# Minibinder swaps against Lsr2

The target was the Lsr2 protein of Actinomycetes.

Target sequence: MAQKVTVSLVDDLDGGQADETVDFALDGVSYQIDLSNENATELREALSSFLSSARRAGGRKKPGPKAGSSRSTSGPTSADREQNQAIREWARKRGLKVSDRGRIPADIVDQYHKAH

Starting binder: QNDFFLSSAAARRRRALYFLMRVIRRISEKSYERRLRRLEEAGEASPEAIRRLEEENERNLARALAKIRQAWLAAQ

In silico complex, binder last:
Amino acid sequence: MAQKVTVSLVDDLDGGQADETVDFALDGVSYQIDLSNENATELREALSSFLSSARRAGGRKKPGPKAGSSRSTSGPTSADREQNQAIREWARKRGLKVSDRGRIPADIVDQYHKAH
Amino acid sequence: QNDFFLSSAAARRRRALYFLMRVIRRISEKSYERRLRRLEEAGEASPEAIRRLEEENERNLARALAKIRQAWLAAQ
């Protein structure tokens, strides 16, 4: 009995060494591609304006567990509301889809803080 | 096959495939340019080395596009 083991060592685009596997889906079709760091960066940049306009599935559409465990948000203060609105405005200018209400996804908050 | 009655979901998947193929081609072009530049900087950009690099790039691109197309076909 043979066991097949696949190791991601070869870049699918150029045959060089791959450094990561990029896993993504477009309109319900899943793709997986092994890429060097350079090629993975190019893929993410080419998709960036598309991603900036996209609704984040994990943040609003629940691929994982529903929210409701230990969120422990007491309502935000007025200073927190002002920062949240600034984050939403910044995200909208970049093409990121954020809701008008509710929680801002942590990765958007992280991106905001890295840019500021 | 006559497919002017494609659903809107099927039409979206086809457009996403074509977009992805354009992205893949662009990345392949940039990778080729980086590899050529490295050959030139190393003093190894002979006509034979450049031809080999071009042939490898074409094979790898065709394989990558086929992989993307196969993933798309399997999802239909």

All structures and binding outcomes here are computed predictions, and none was tested experimentally.

## Round 1: A16G+R69Y

In the binder's first helix, A16 grazed target L26 and D27, while R69 in the second had no stable contact. A16G+R69Y was likely an improvement and became the baseline. Neither new residue added a contact, and binder L20 lost its packing on target L26, so the contacts did not explain the gain.

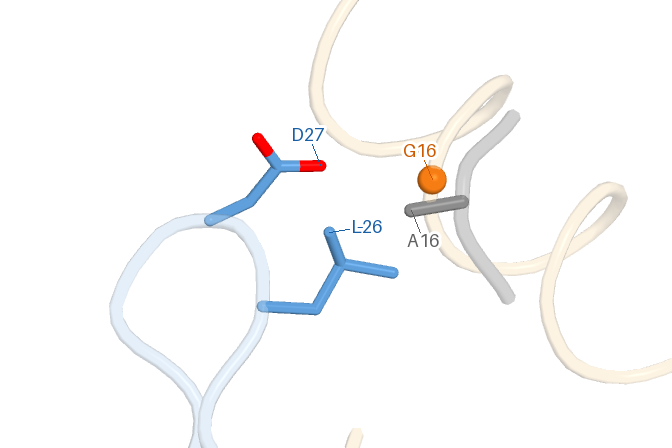
A16G near target L26 and D27, with the old side chain gray, the new one orange and target residues blue. These views use one predicted model apiece and draw its polar contacts as dashes; the text goes by what most predictions agree on, which may be fewer bonds.

## Round 2: L20S+S31L

Binder L20 lay against target F24 and Y31, and S31 hydrogen-bonded to target D14. Introducing L20S+S31L lowered predicted affinity. L31 reached target L13 and N39, but S20 only skimmed the aromatic rings. Removing hydrophobic bulk from that strand surface probably cost more than L31 returned.

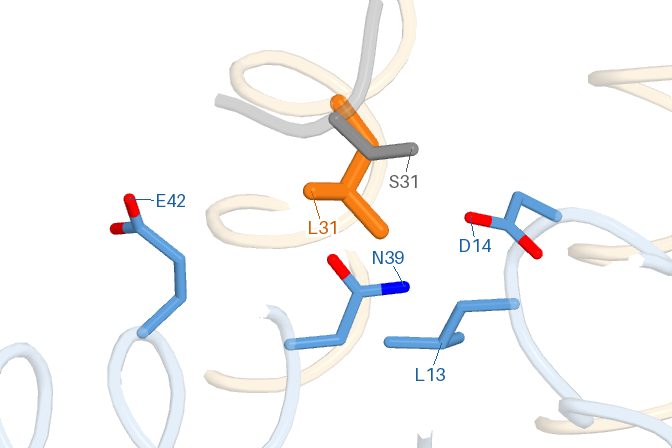
S31L with target L13, D14, N39 and E42.

## Round 3: K30T+K67L

Binder K30 rested on target E42, and K67 formed a salt bridge with target D12. Once K30T+K67L was introduced, predicted binding became far weaker. No reliable pose emerged, perhaps because two positive charges facing acidic residues had gone at once.

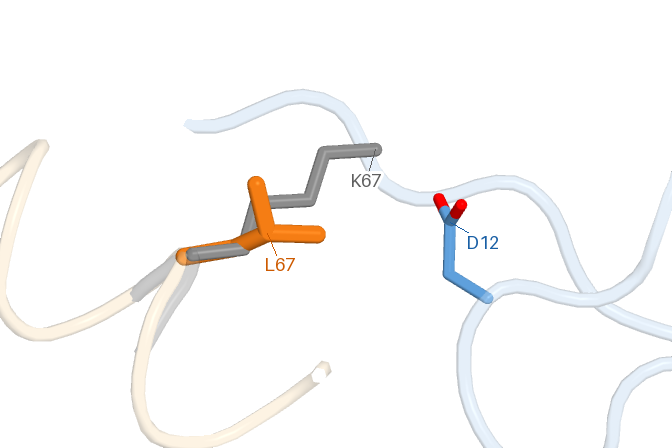
K67L near target D12, with the variant laid onto the earlier design's pose.

## Round 4: I24P+K30R+A75S

Binder I24 touched target L13, K30 met target E42, and A75 sat on target V29. With I24P+K30R+A75S in place, the binder appeared to fall far short of the baseline. The complex could not be modelled with confidence. Proline was the main suspect, since it breaks backbone hydrogen bonding within a helix.

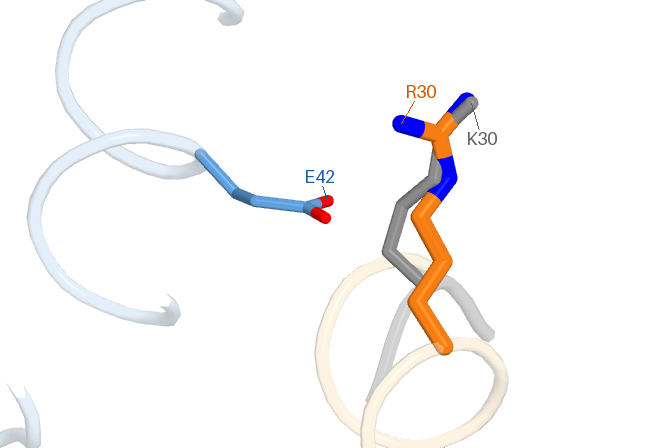
K30R beside target E42.

## Round 5: R12F+L20F+I24L

Binder R12 brushed target D27, L20 covered target F24 and Y31, and I24 leaned on target L13. R12F+L20F+I24L was likely a wash, and the baseline stayed. F12 found no lasting partner, F20 kept both rings, and L24 added target I33. Positions 20 and 24 seemed to tolerate other hydrophobic shapes.

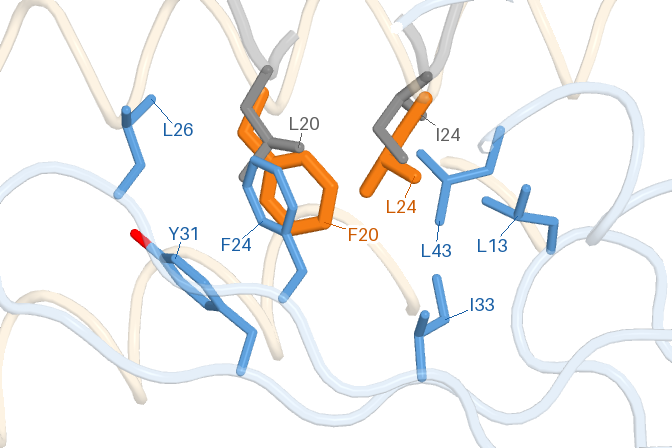
L20F and I24L among target L13, F24, L26, Y31, I33 and L43.

## Round 6: F19V+R26K+R34N

Binder F19 packed against target L47 and F50, and R26 against target A46. R34 lay along target E38 and hydrogen-bonded to N39. Introducing F19V+R26K+R34N reduced expected affinity. V19 and K26 made no stable contact, and N34 hardly reached E38. The shorter side chains probably could not span the gap to the target's helix.

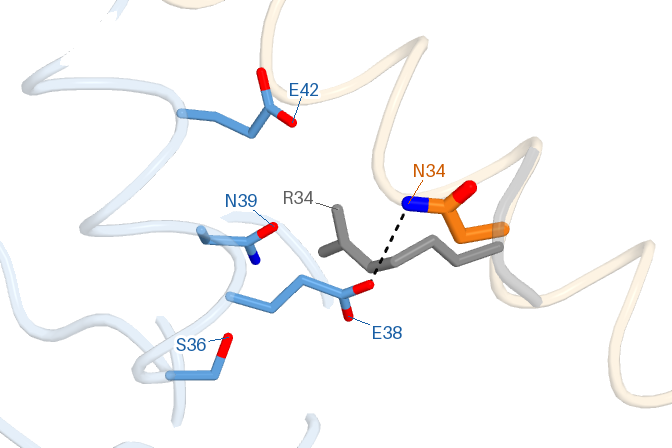
R34N with target S36, E38, N39 and E42.

## Round 7: I27V+S31V+A66L

Binder I27 sat among target L13, N39, E42 and L43, S31 hydrogen-bonded to target D14, and A66 had no regular partner. Once I27V+S31V+A66L was introduced, the design became a tighter binder in the model and took over as the baseline.

V27 kept all but N39, V31 packed on target L13 and N39, and L66 stayed clear. Binder V23 gained target L47 and F50, and R26 also reached F50. The compact valines may have let the helices settle together, outweighing the hydrogen bonds that positions 31 and 60 lost to D14.

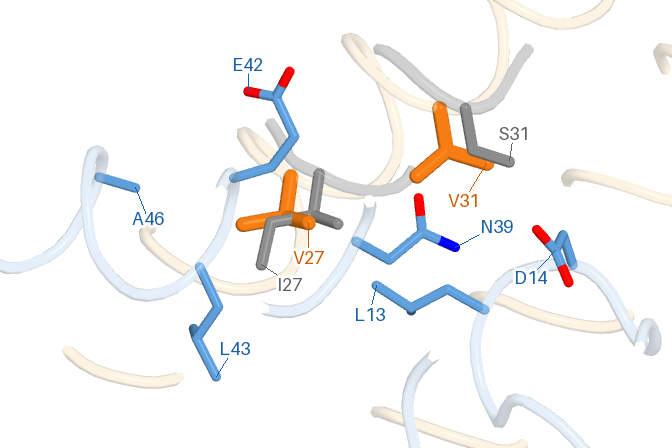
I27V and S31V with target L13, D14, N39, E42, L43 and A46.

## Round 8: V23L+R26V

Binder V23 touched target L47 and F50, and R26 also met F50. With V23L+R26V in place, the binder appeared to match the baseline, which was kept. L23 extended to target L43 and A46, while V26 lost touch with the target. The gain and loss may have cancelled.

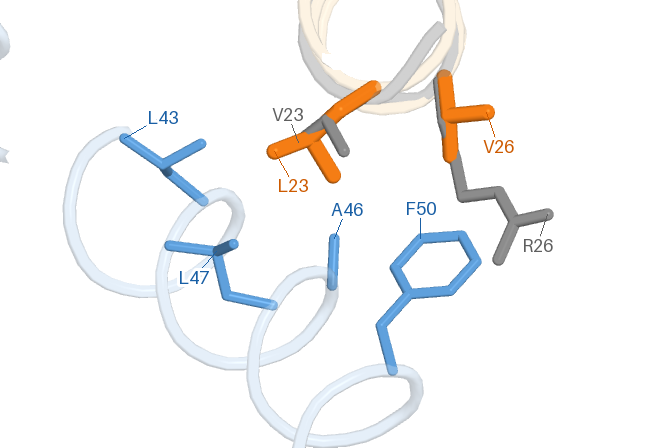
V23L and R26V near target L43, A46, L47 and F50, with the old binder laid onto the new pose.

## Round 9: V27A+V31N

Binder V27 nestled against target L13, E42 and L43, and V31 against L13 and N39. V27A+V31N was likely a setback. N31 hydrogen-bonded to target D14 and N39, but A27 made only glancing contact, and binder V23 and R26 lost their hold on the target's helix. The new polar bonds apparently could not replace snug hydrophobic packing.

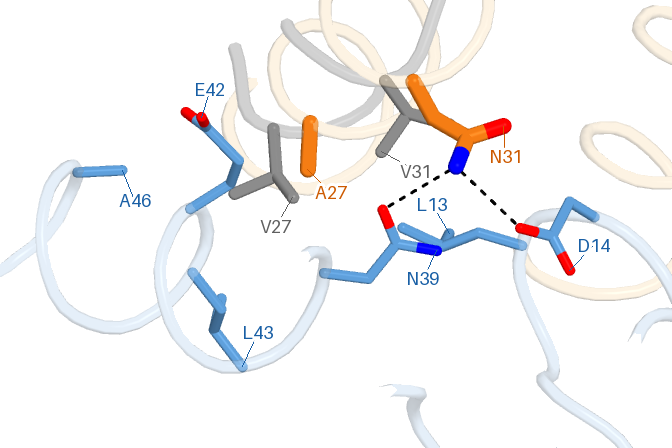
V31N and V27A with target L13, D14, N39, E42, L43 and A46.

## Round 10: L20M+I24K+A75F

Binder L20 covered target F24, L26 and Y31, I24 grazed target L13, I33 and L43, and A75 met target V29. Introducing L20M+I24K+A75F sharply lowered predicted affinity. No dependable pose was found. Burying lysine among hydrophobic residues was a plausible cause, though F75 could also have crowded the interface.

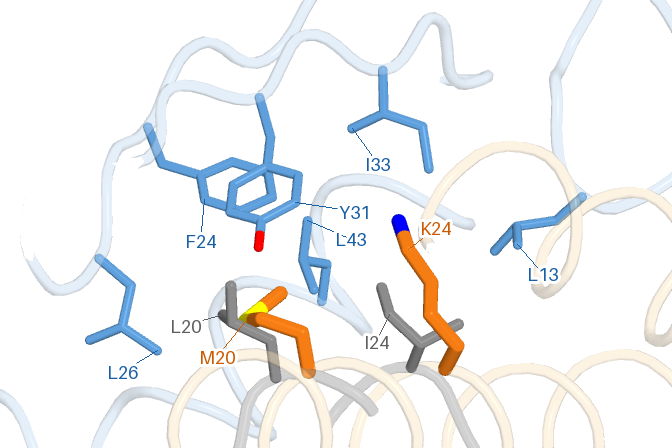
L20M and I24K with target L13, F24, L26, Y31, I33 and L43.

## Round 11: I68V+A71Y

In the binder's second helix, I68 and A71 both rested on target Y31. Once I68V+A71Y was introduced, predicted binding became neither tighter nor weaker, and the baseline stood. Both new residues kept Y31, and Y71 added target Q32, while binder R26 lost target F50. This edge seemed to have room for a ring without rewarding it.

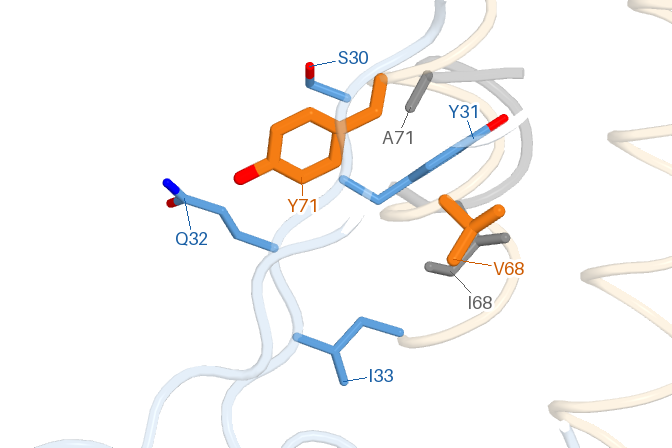
A71Y and I68V beside target S30, Y31, Q32 and I33.

## Round 12: R34K+W72V

Binder R34 formed salt bridges with target E38 and E42 and a hydrogen bond with N39. W72 skimmed target V29 and Y31. With R34K+W72V in place, the binder appeared to underperform the baseline. K34 kept the salt bridges but lost N39, V72 packed on Y31, and binder V23 and R26 left target F50. Arginine's broader hydrogen-bonding head may have mattered, although neither swap was tested alone.

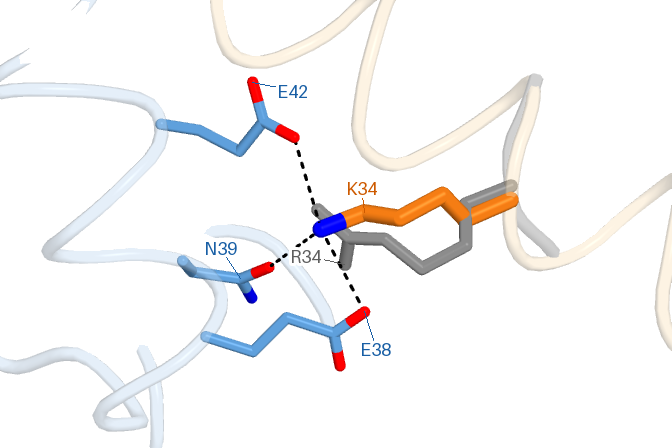
R34K with target E38, N39 and E42, the old binder laid onto the new pose.

## Round 13: R13Y+V27Y+R35H

Binder R13 brushed target D27, V27 fitted against target L13, E42 and L43, and R35 lay on target D14. R13Y+V27Y+R35H was likely a major setback. The model gave no trustworthy pose. Tyrosine was probably too large for the space that valine and isoleucine had filled.

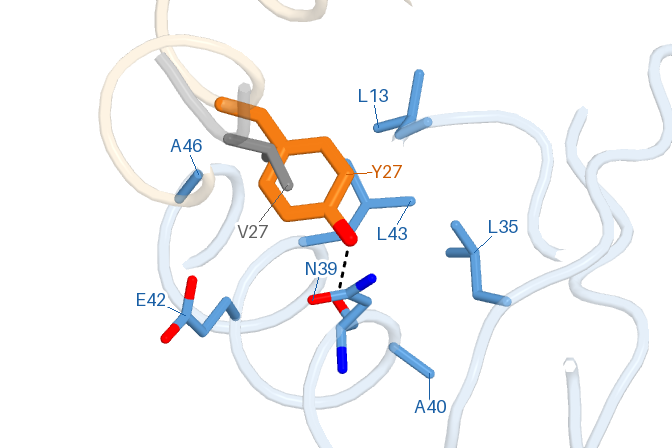
V27Y among target L13, L35, N39, A40, E42, L43 and A46.

## Round 14: R12K+R34E+N57L

Binder R12 and N57 lightly touched target D27 and L13, respectively, while R34 engaged target E38, N39 and E42. Introducing R12K+R34E+N57L decreased computed affinity. K12 remained marginal, and L57 met target D14 as binder R35 and N60 lost their packing there. E34 held no stable contact, probably repelled by the target's glutamates.

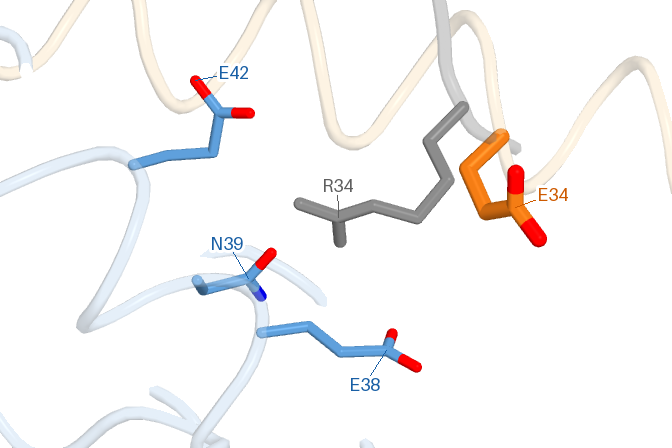
R34E near target E38, N39 and E42.

## Round 15: F19S+L20H

Binder F19 lay on target L47 and F50, and L20 on target F24, L26 and Y31. Once F19S+L20H was introduced, the design was expected to be a much weaker binder. S19 touched target L26 instead, and H20 spread along the strands, hydrogen-bonding to the backbone of target L26 and V29. Those bonds apparently did not repay the loss of two hydrophobic anchors.

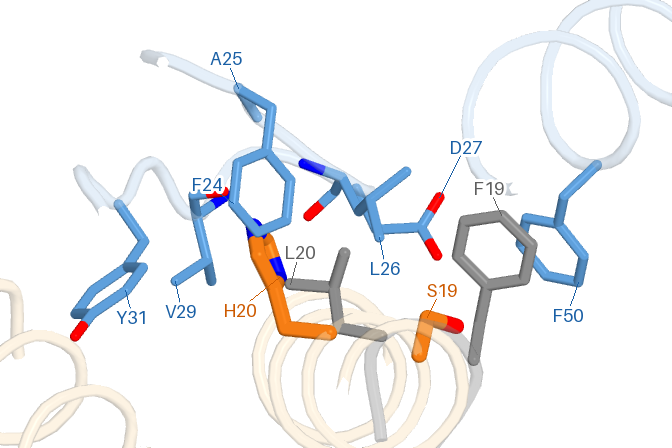
L20H and F19S with target F24, A25, L26, D27, V29, Y31 and F50.

## Round 16: F19R+V27H+R34H

Binder F19 contacted target L47 and F50, V27 met target L13, E42 and L43, and R34 bonded to target E38, N39 and E42. With F19R+V27H+R34H in place, the binder appeared to trail the baseline badly. The pose shifted: R19 kept only F50, H27 hydrogen-bonded to E42 but lost L43, and H34 disengaged. A bulky polar ring at 27 may have pried the helices apart.

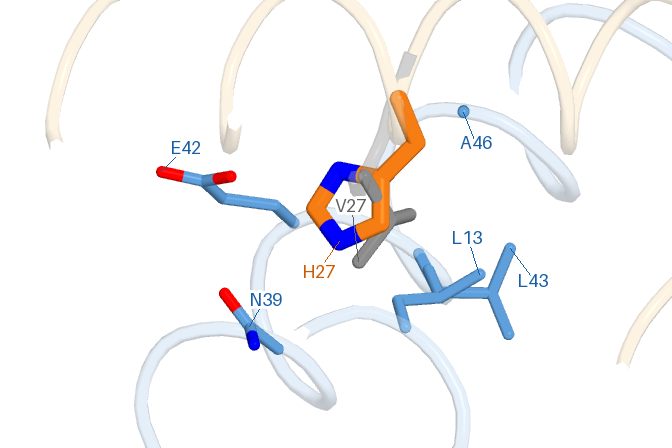
V27H with target L13, N39, E42, L43 and A46.

## Round 17: R12I+R26I+K67L

Binder R12 grazed target D27, R26 leaned on target F50, and K67 paired with target D12. R12I+R26I+K67L was likely a step backward. I12, I26 and L67 only brushed target D27, A46 and D12, respectively. The lost salt bridge was a plausible cause, since position 26 had given up its contact in round 8 without a net penalty.

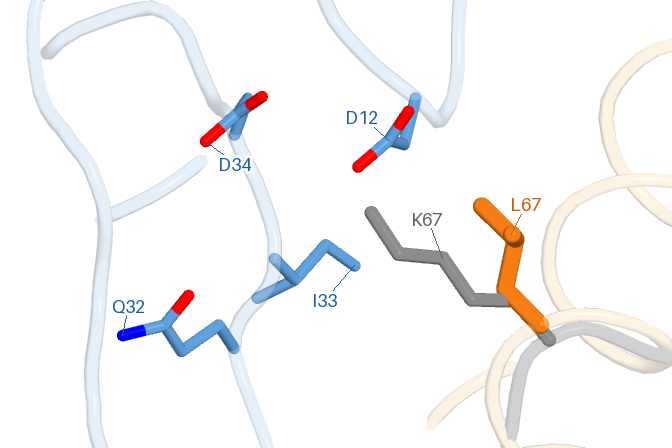
K67L near target D12, Q32, I33 and D34.

## Round 18: R13D+I68M

Binder R13 made slight contact with target D27, and I68 packed on target Y31. Introducing R13D+I68M raised predicted affinity, making this the baseline. D13 stayed peripheral, while M68 spanned target F24 and Y31. Binder L17 gained Y31 and W72 gained target V29, although F19, R26 and N60 each lost some packing. Flexible methionine may have seated the binder better on the strands, but its effect was not isolated.

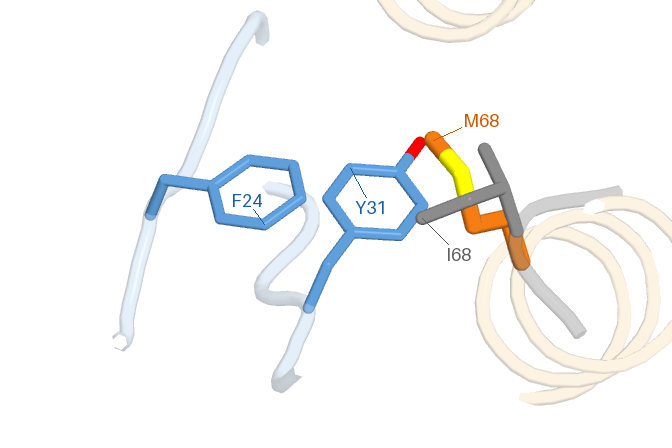
I68M against target F24 and Y31.

## Round 19: M68Y+W72G

Binder M68 covered target F24 and Y31, and W72 rested on target V29. With M68Y+W72G introduced, modelled binding became far weaker. The pose moved, and Y68 turned to hydrogen-bond with target D12 and the Q32 backbone. G72 only grazed target Y31, which binder L17 also left. Lost hydrophobic cover probably hurt, and glycine may have loosened the helix.

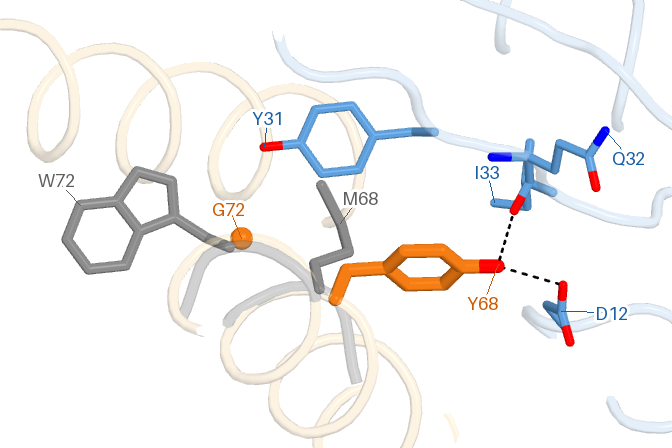
M68Y and W72G with target D12, Y31, Q32 and I33, the old binder laid onto the new pose.

## The best design

The round 18 baseline was best overall, carrying R13D+A16G+I27V+S31V+A66L+I68M+R69Y. It was predicted to bind far better than the starting design, with a confidently modelled interface.

Final binder: QNDFFLSSAAARDRRGLYFLMRVIRRVSEKVYERRLRRLEEAGEASPEAIRRLEEENERNLARALLKMYQAWLAAQ

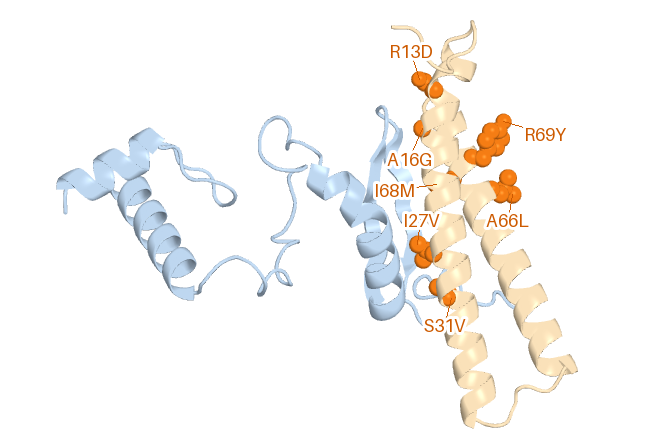
The final complex, with the target pale blue, the binder pale orange and side chains that differ from the start as orange spheres.

## What Lsr2 wants from a binder

The predictions favored a hydrophobic center. Binder L17, L20, M68, A71, W72 and A75 covered the target's strands around F24, L26, V29 and Y31, while binder F19 and V23 met target F50 and L47. Compact valines suited binder positions 27 and 31, between the target's L13 loop and its helix.

At the acidic rim, the models favored long, positive side chains: binder R34 and R38 at target E38, K30 at E42, R35 at D14, and K67 at D12. Arginine looked best at 34, where it also bonded to target N39.

Variants fared worse in the predictions with polar residues at binder positions 19 or 20, proline or lysine at 24, alanine or a ring at 27, or a smaller residue at 72. Because swaps came in groups, these assignments remained inferences, but the predictions repeatedly disfavored trading hydrophobic packing for new hydrogen bonds.